Designing a minibinder against a bacterial cell division inhibitor

The starting design was a 78-residue minibinder that sat against a loop-rich patch of a bacterial cell division inhibitor. All structures and outcomes here came from computed predictions, and no affinity was measured.

The target sequence, possibly one domain of the protein: MSGASHTFSFASILAAPPEKVWARVSTLSGVNAEMAPWFRMTGPQGVDHLEPGQLALGQRLFRSWLLLFGVLPLDYDDLTFVRFEPGKGFLERSRMISAKVWEHERTLEPHPEGTLLTDRIRFEPRLPLPGLRGLYSSVFRHRHAQLRRHFGGRLAS

The starting binder: MPPTTLIKKLTPEGPRFFAVYPDGRRRRVTEEEAIRLAEENPEVVFALDRDGKNRLLPANSDDPEVRRRNLEAFLEAQ

Predicted complex (target, then binder):
């Protein structure tokens, strides 16, 4: 009766130490650099760092709109972190228009060549939209390509 | 135009409150004005600025119980 749960993952080895990678990927501006040029996620003015205070874990921080070409709202993410470990990673569990459950884990691990950055996604679609997993996967494939372009590195999987 | 963000900045002289608007301008406000802005603007985001580092707090809400709890958390944040 409930909608199917889908998963996918991507991993890249980035040619920079974990703290340098984290400094970028823990900010809205860094997330949007991964999304460029196709997408932009909105956020509150005056706040670029995404770190939640302890009391905010498990609670919505803000609604971020996903904009195509920076102008057309396609979706939103009610951004919620259930785990946030500076320098090591996070676990997001959010509601979206397209997904009643969106779980995104990003981990950073030291690697001899720099940092192993892994994204693991699990989601439950709100509607049975064909191709949604493929669309989400394409976005993360692009994000990993942008990270590798910025830091240097290679695919790990 | 309503603010997008209410920031509580910790200073040695005590907390200072700011409202940040869609164009990026920030305006210093009193604690009482911050409360009023939170009551009037359920989509406003709360943040704590300690030593130039912002941390996000539980968001404002149009649910009165959640708003009361989360506004209190904002006002008491250290």
């Amino acid at each position: 009766m409930s909608g199917a749960s889908h998963t996918f993952s991507f991993a890249s080895i980035l040619a920079a130490p974990p703290e340098k990678v984290w400094a970028r990927v823990s900010t809205l501006s860094g997330v949007n650099a991964e999304m460029a040029p196709w997408f932009r996620m909105t956020g509150p003015q005056g706040v670029d760092h995404l770190e939640p205070g302890q009391l905010a874990l498990g609670q919505r921080l803000f609604r971020s709109w996903l904009l195509l070409f920076g102008v057309l709202p396609l979706d939103y993410d009610d951004l919620t972190f259930v785990r946030f470990e500076p320098g090591k990673g996070f676990l997001e569990r959010s509601r979206m228009i397209s997904a009643k459950v969106w779980e995104h884990e990003r981990t950073l691990e030291p690697h001899p060549e720099g940092t192993l950055l892994t994204d693991r996604i699990r989601f439950e679609p709100r509607l049975p939209l064909p191709g949604l997993r493929g669309l989400y996967s394409s976005v993360f494939r692009h994000r990993h390509a942008q990270l590798r372009r910025h830091f240097g590195g290679r695919l790990a999987s | 135009m309503p603010p997008t963000t209410l920031i509580k900045k910790l200073t040695p002289e005590g907390p200072r409150f700011f409202a940040v608007y869609p164009d990026g301008r920030r305006r210093r406000v009193t604690e009482e004005e911050a409360i009023r802005l939170a009551e009037e603007n359920p989509e406003v985001v709360f943040a704590l600025d300690r030593d130039g580092k912002n941390r996000l707090l539980p968001a404002n809400s149009d649910d009165p119980e959640v708003r009361r709890r989360n506004l209190e958390a904002f006002l008491e944040a250290q």

The binder's fifth strand made most of the contacts. Its L56 nestled against target V47, L50, L61 and F62 and formed backbone hydrogen bonds with target E51 and G53. Nearby, binder R55 made a salt bridge with target E51, and binder P58 rested on target L55, A56 and Q59. In a second patch, binder T4, T5, V20 and P22 gathered around target Q45.

The first candidate was G24→S, and its predicted interaction with the target suffered badly. The glycine, in the binder's third strand, had only grazed target Q45. Serine gave no reliable pose, so its contacts could not be compared. Glycine permits backbone angles that other residues find costly, which may have mattered here.

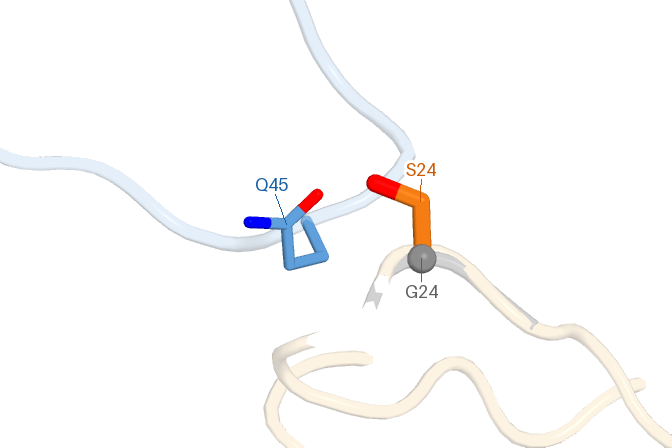
G24→S is laid onto the earlier pose beside target Q45, with the old residue in gray, the new one in orange and the target in blue. Here and below, any dashes link polar atoms that lie close in one sampled model; the text follows the consensus of the predictions, so the two can differ.

With G24→P, binding was expected to fall far below that of the best design so far, still the starting one. Proline made no lasting target contact, and binder P22 lost its backbone hydrogen bond to target Q45. The rigid ring may have distorted the neighboring loop.

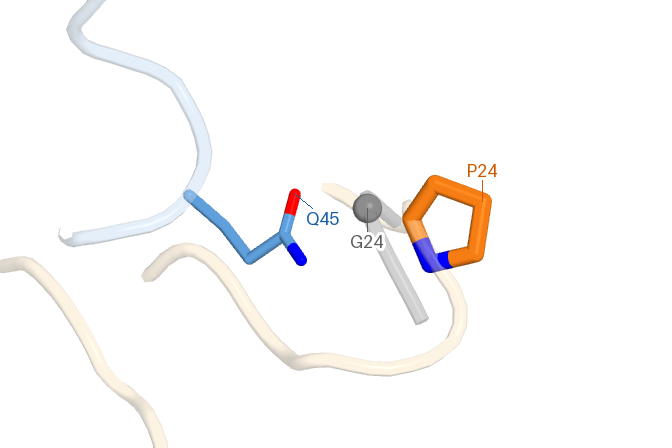
G24→P is shown with target Q45.

Next came G24→Q, and the predicted call was reduced binding. Glutamine brushed target Q45 as glycine had, but binder P22 again lost its bond, while binder V45 and A59 came off target F62 and L61, respectively. Three quite different replacements had fared poorly, suggesting that the local backbone preferred glycine.

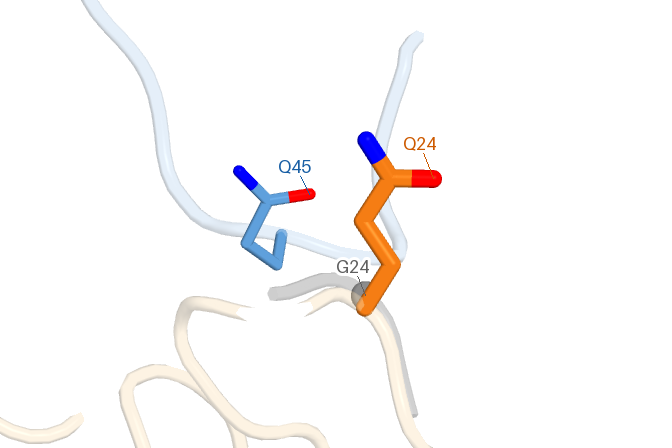
G24→Q is shown with target Q45.

The modelled interaction suffered heavily with L56→N. Leucine had supplied four hydrophobic contacts along with its backbone bonds, whereas the asparagine variant could not be placed with confidence. Asparagine is similar in size but polar, and its amide was probably a poor match for target V47, L50, L61 and F62.

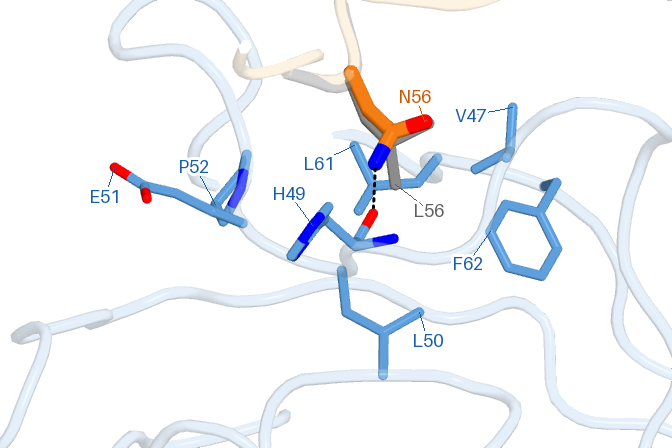
L56→N is shown with target V47, H49, L50, E51, P52, L61 and F62.

Once I7→F and G24→F were made together, expected binding dropped sharply. Binder I7, in the first strand, had skimmed target G46, and binder G24 had skimmed target Q45. No dependable pose emerged with the two bulky rings. Losing the glycine was a plausible cause, but the effects could not be separated.

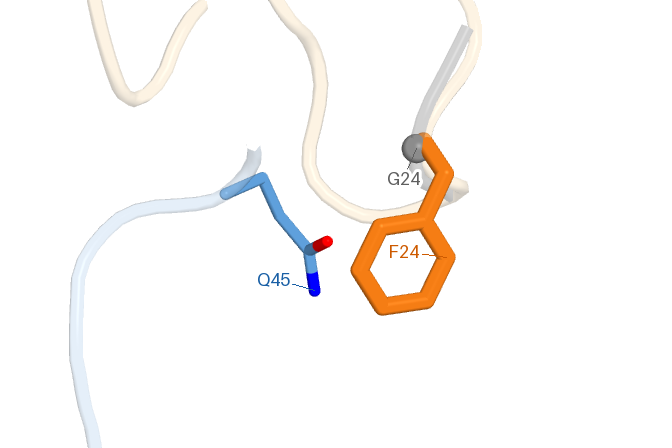
G24→F is laid onto the earlier pose beside target Q45.

For T4→N with E43→A, the prediction was much weaker binding. Binder T4, in the first strand, had hydrogen-bonded to the backbone of target Q45, while the binder's loop residue E43 had no consistent partner. Asparagine may have spoiled that bond, or the lost charge may have mattered, but the pose was too uncertain to tell.

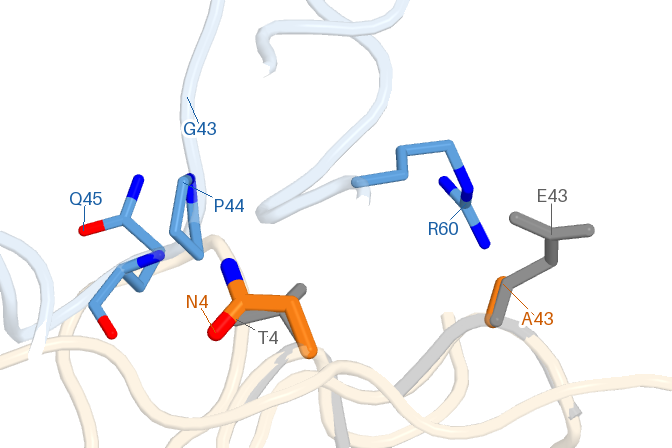
T4→N and E43→A are laid onto the earlier pose with target G43, P44, Q45 and R60.

The predicted interaction benefited from R55→Y. Arginine had both leaned on target E51 and paired with its charge. Tyrosine kept the packing, and binder K53 took over the salt bridge, although binder V45 lost touch with target F62. Dividing the work between a broad aromatic ring and a nearby positive charge may have suited this loop. This candidate became the best design so far, and later changes were built on it.

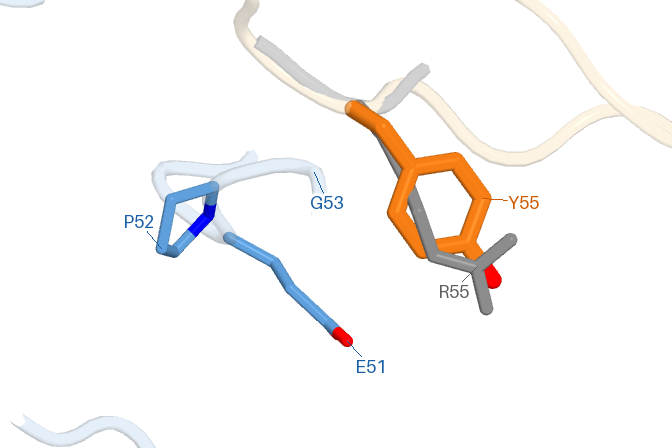
R55→Y is shown with target E51, P52 and G53.

With P58→V added, binding was expected to decrease. Proline had lain against target A56 and Q59, whereas valine met target L55. Binder Y55 shifted from target E51 to target H49, and binder K53 and L56 lost their bonds to that glutamate. A new salt bridge from binder E43 to target R60 and a backbone bond from binder L57 to target G53 apparently did not compensate.

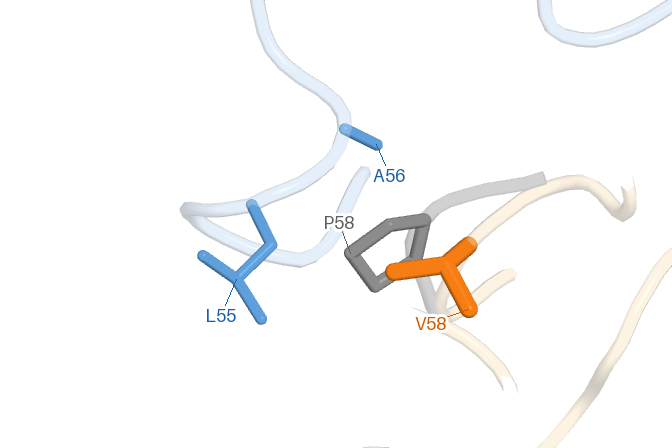
P58→V is shown with target L55 and A56, with the old binder laid onto the new pose.

The call for A47→V with P58→E was a large predicted loss of binding. Binder A47, in the fourth strand, had lightly touched target V47, and the proline had covered target A56 and Q59. The variant had no trustworthy pose. Extra bulk at the first site or a charge at the second could have been responsible.

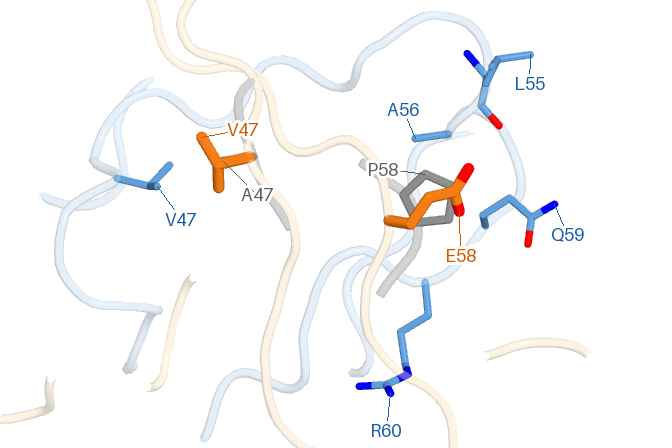
A47→V and P58→E are laid onto the earlier pose with target V47, L55, A56, Q59 and R60.

The computed interaction suffered greatly with L57→I. Leucine had only glanced off target A56, R60 and L61, and isoleucine reached just the first of these. Next door, binder L56 lost its packing on target L50 and its backbone bond to target E51, and binder K53 lost its salt bridge. Isoleucine branches close to the backbone and may have shifted the strand unfavorably in this setting.

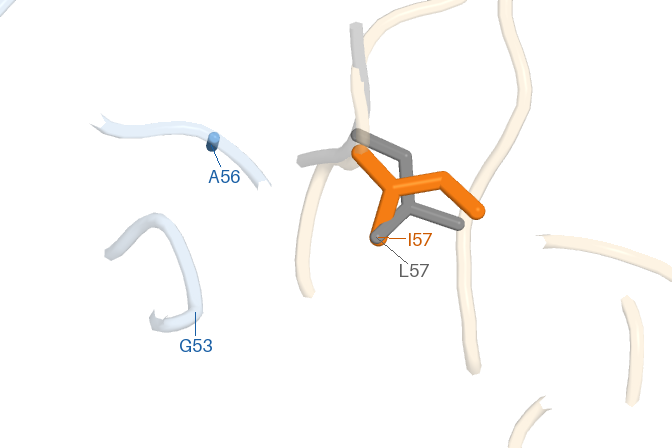
L57→I is shown with target G53 and A56.

Once V20→Q was introduced in the second strand, binding was expected to decline steeply. Valine had packed against target Q45. Glutamine hydrogen-bonded to that residue's backbone instead, and the bond from binder P22 disappeared. The new polar contact seemed a poor trade for the original arrangement.

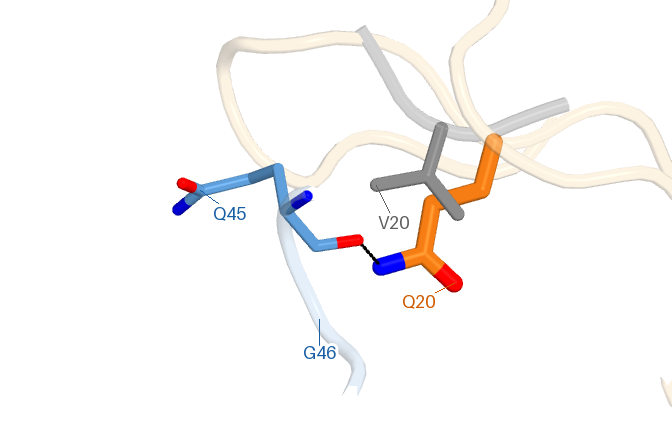
V20→Q is shown with target Q45 and G46.

Then came L57→M, with a predicted call of essentially unchanged binding. Flexible methionine made the same faint contacts as leucine with target A56, R60 and L61, and presumably left the strand undisturbed. The design kept leucine.

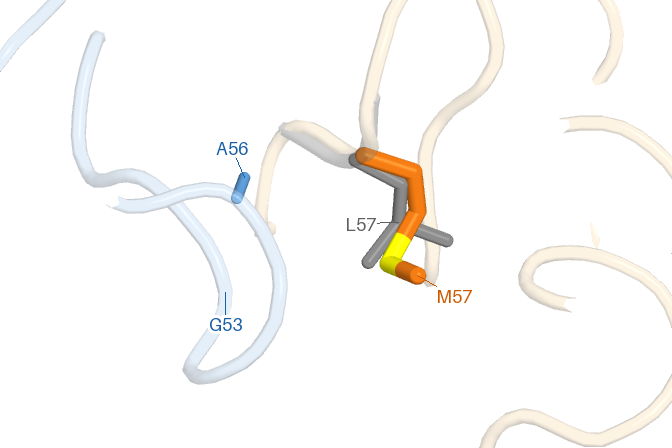
L57→M is shown with target G53 and A56.

With I7→T and the reversal Y55→R, the modelled interaction suffered severely. Threonine lost isoleucine's light touch on target G46, and arginine held no stable contact where tyrosine had met target E51. Binder K53 also lost its salt bridge, and binder A59 its packing on target R60. This fitted a preference for tyrosine, though the threonine may have shared the blame.

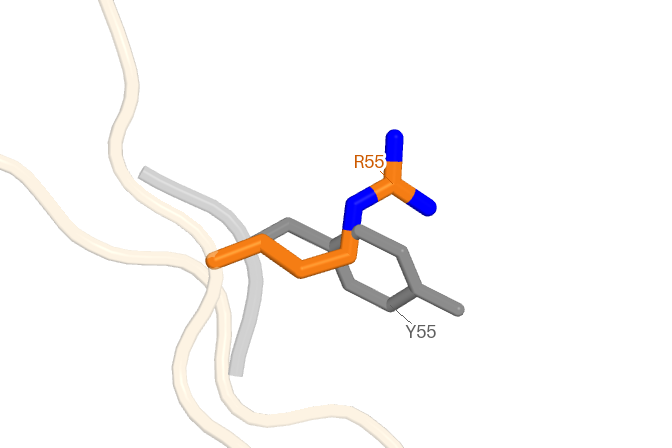
Y55→R is shown with the old binder laid onto the new pose and no target residue near enough to draw.

With V66→L, in the binder's second helix, binding was expected to increase over the best design so far. Neither valine nor leucine touched the target consistently, so the contacts did not explain the gain. Leucine generally suits helices better and may have steadied this one. The change was carried forward alongside R55→Y.

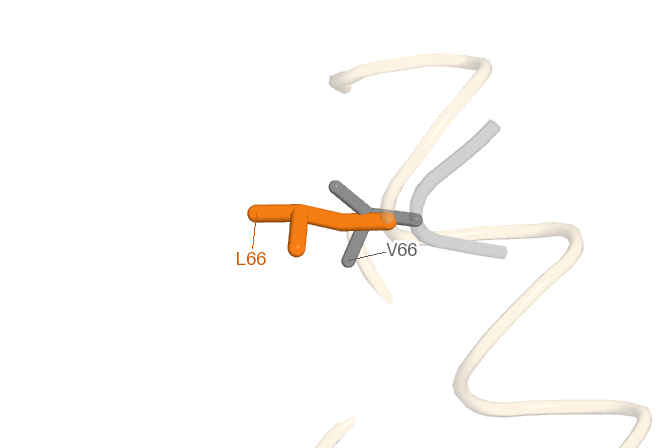
V66→L is shown with no target residue near enough to draw.

P58→V was tried on this new background, and the prediction was greatly reduced binding. Proline had contacted target L55, A56 and Q59, but valine kept only the alanine. Binder E43 paired with target R60, and binder K53 and Y55 settled on target H49. However, binder K53 lost its salt bridge, and binder L56 came away from target V47 and L50. That loosened hydrophobic anchor probably outweighed the gains.

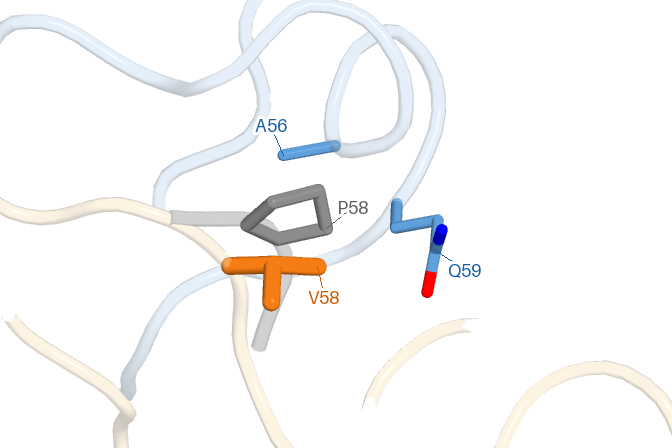
P58→V is shown with target A56 and Q59, with the old binder laid onto the new pose.

When L57→I and P58→V were combined, the predicted interaction benefited. In place of leucine's faint contacts, isoleucine formed a backbone hydrogen bond with target G53, while valine again kept only target A56 of proline's partners. Binder T5 gained packing on target V47, and binder E43 and R50 formed salt bridges with target R60 and E51, respectively. Binder K53 lost its bridge, and the backbone bonds from binder L56 to target G53 and from binder A59 to target R60 also went.

Each change had been unfavorable alone, although L57→I had been tested before V66→L was adopted. Together they preserved the hydrophobic packing of binder L56, suggesting that the two neighbors let the strand settle into a different fit. Both were kept.

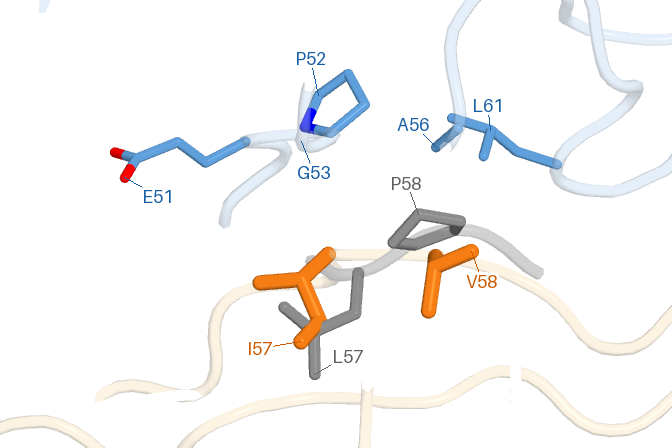
L57→I and P58→V are shown with target E51, P52, G53, A56 and L61, with the old binder laid onto the new pose.

That candidate was the best overall, carrying R55→Y, L57→I, P58→V and V66→L. It was predicted to bind far better than the starting design, with a confidently modelled interface in which binder L66 now rested on target Q59.

The final binder: MPPTTLIKKLTPEGPRFFAVYPDGRRRRVTEEEAIRLAEENPEVVFALDRDGKNYLIVANSDDPELRRRNLEAFLEAQ

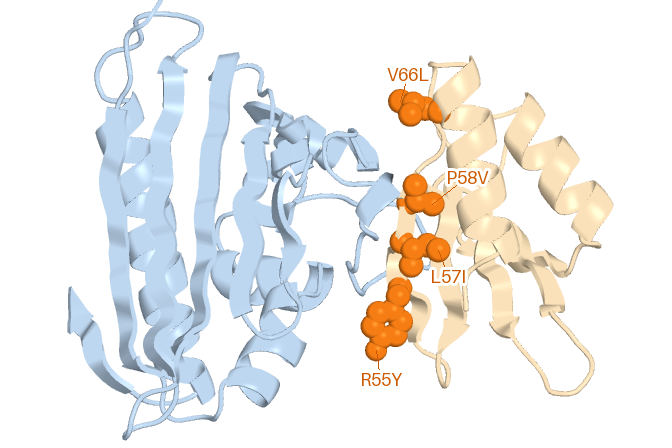
The whole final complex is shown with the target in pale blue, the binder in pale orange and the side chains that differ from the start as orange spheres.

For this target, the predictions favored a binder strand that made backbone bonds with target H49, E51 and G53 and pressed a leucine at binder position 56 against target V47, L50, L61 and F62. Around that anchor they favored tyrosine at 55, and isoleucine and valine as a pair at 57 and 58. In the best model, binder R50 and E43 supplied opposite charges for target E51 and R60, while L66, R69 and N70 of the binder's second helix engaged target L55 and Q59. Around target Q45, the favored binder kept hydrogen-bonding threonines at 4 and 5, a compact nonpolar valine at 20, proline at 22 and glycine at 24.

The predictions argued against polar amides at binder positions 20 and 56, against replacing the glycine at 24, and against introducing I57 or V58 alone. New polar contacts did not appear to pay when they came at the cost of the leucine's packing or the hold on target Q45.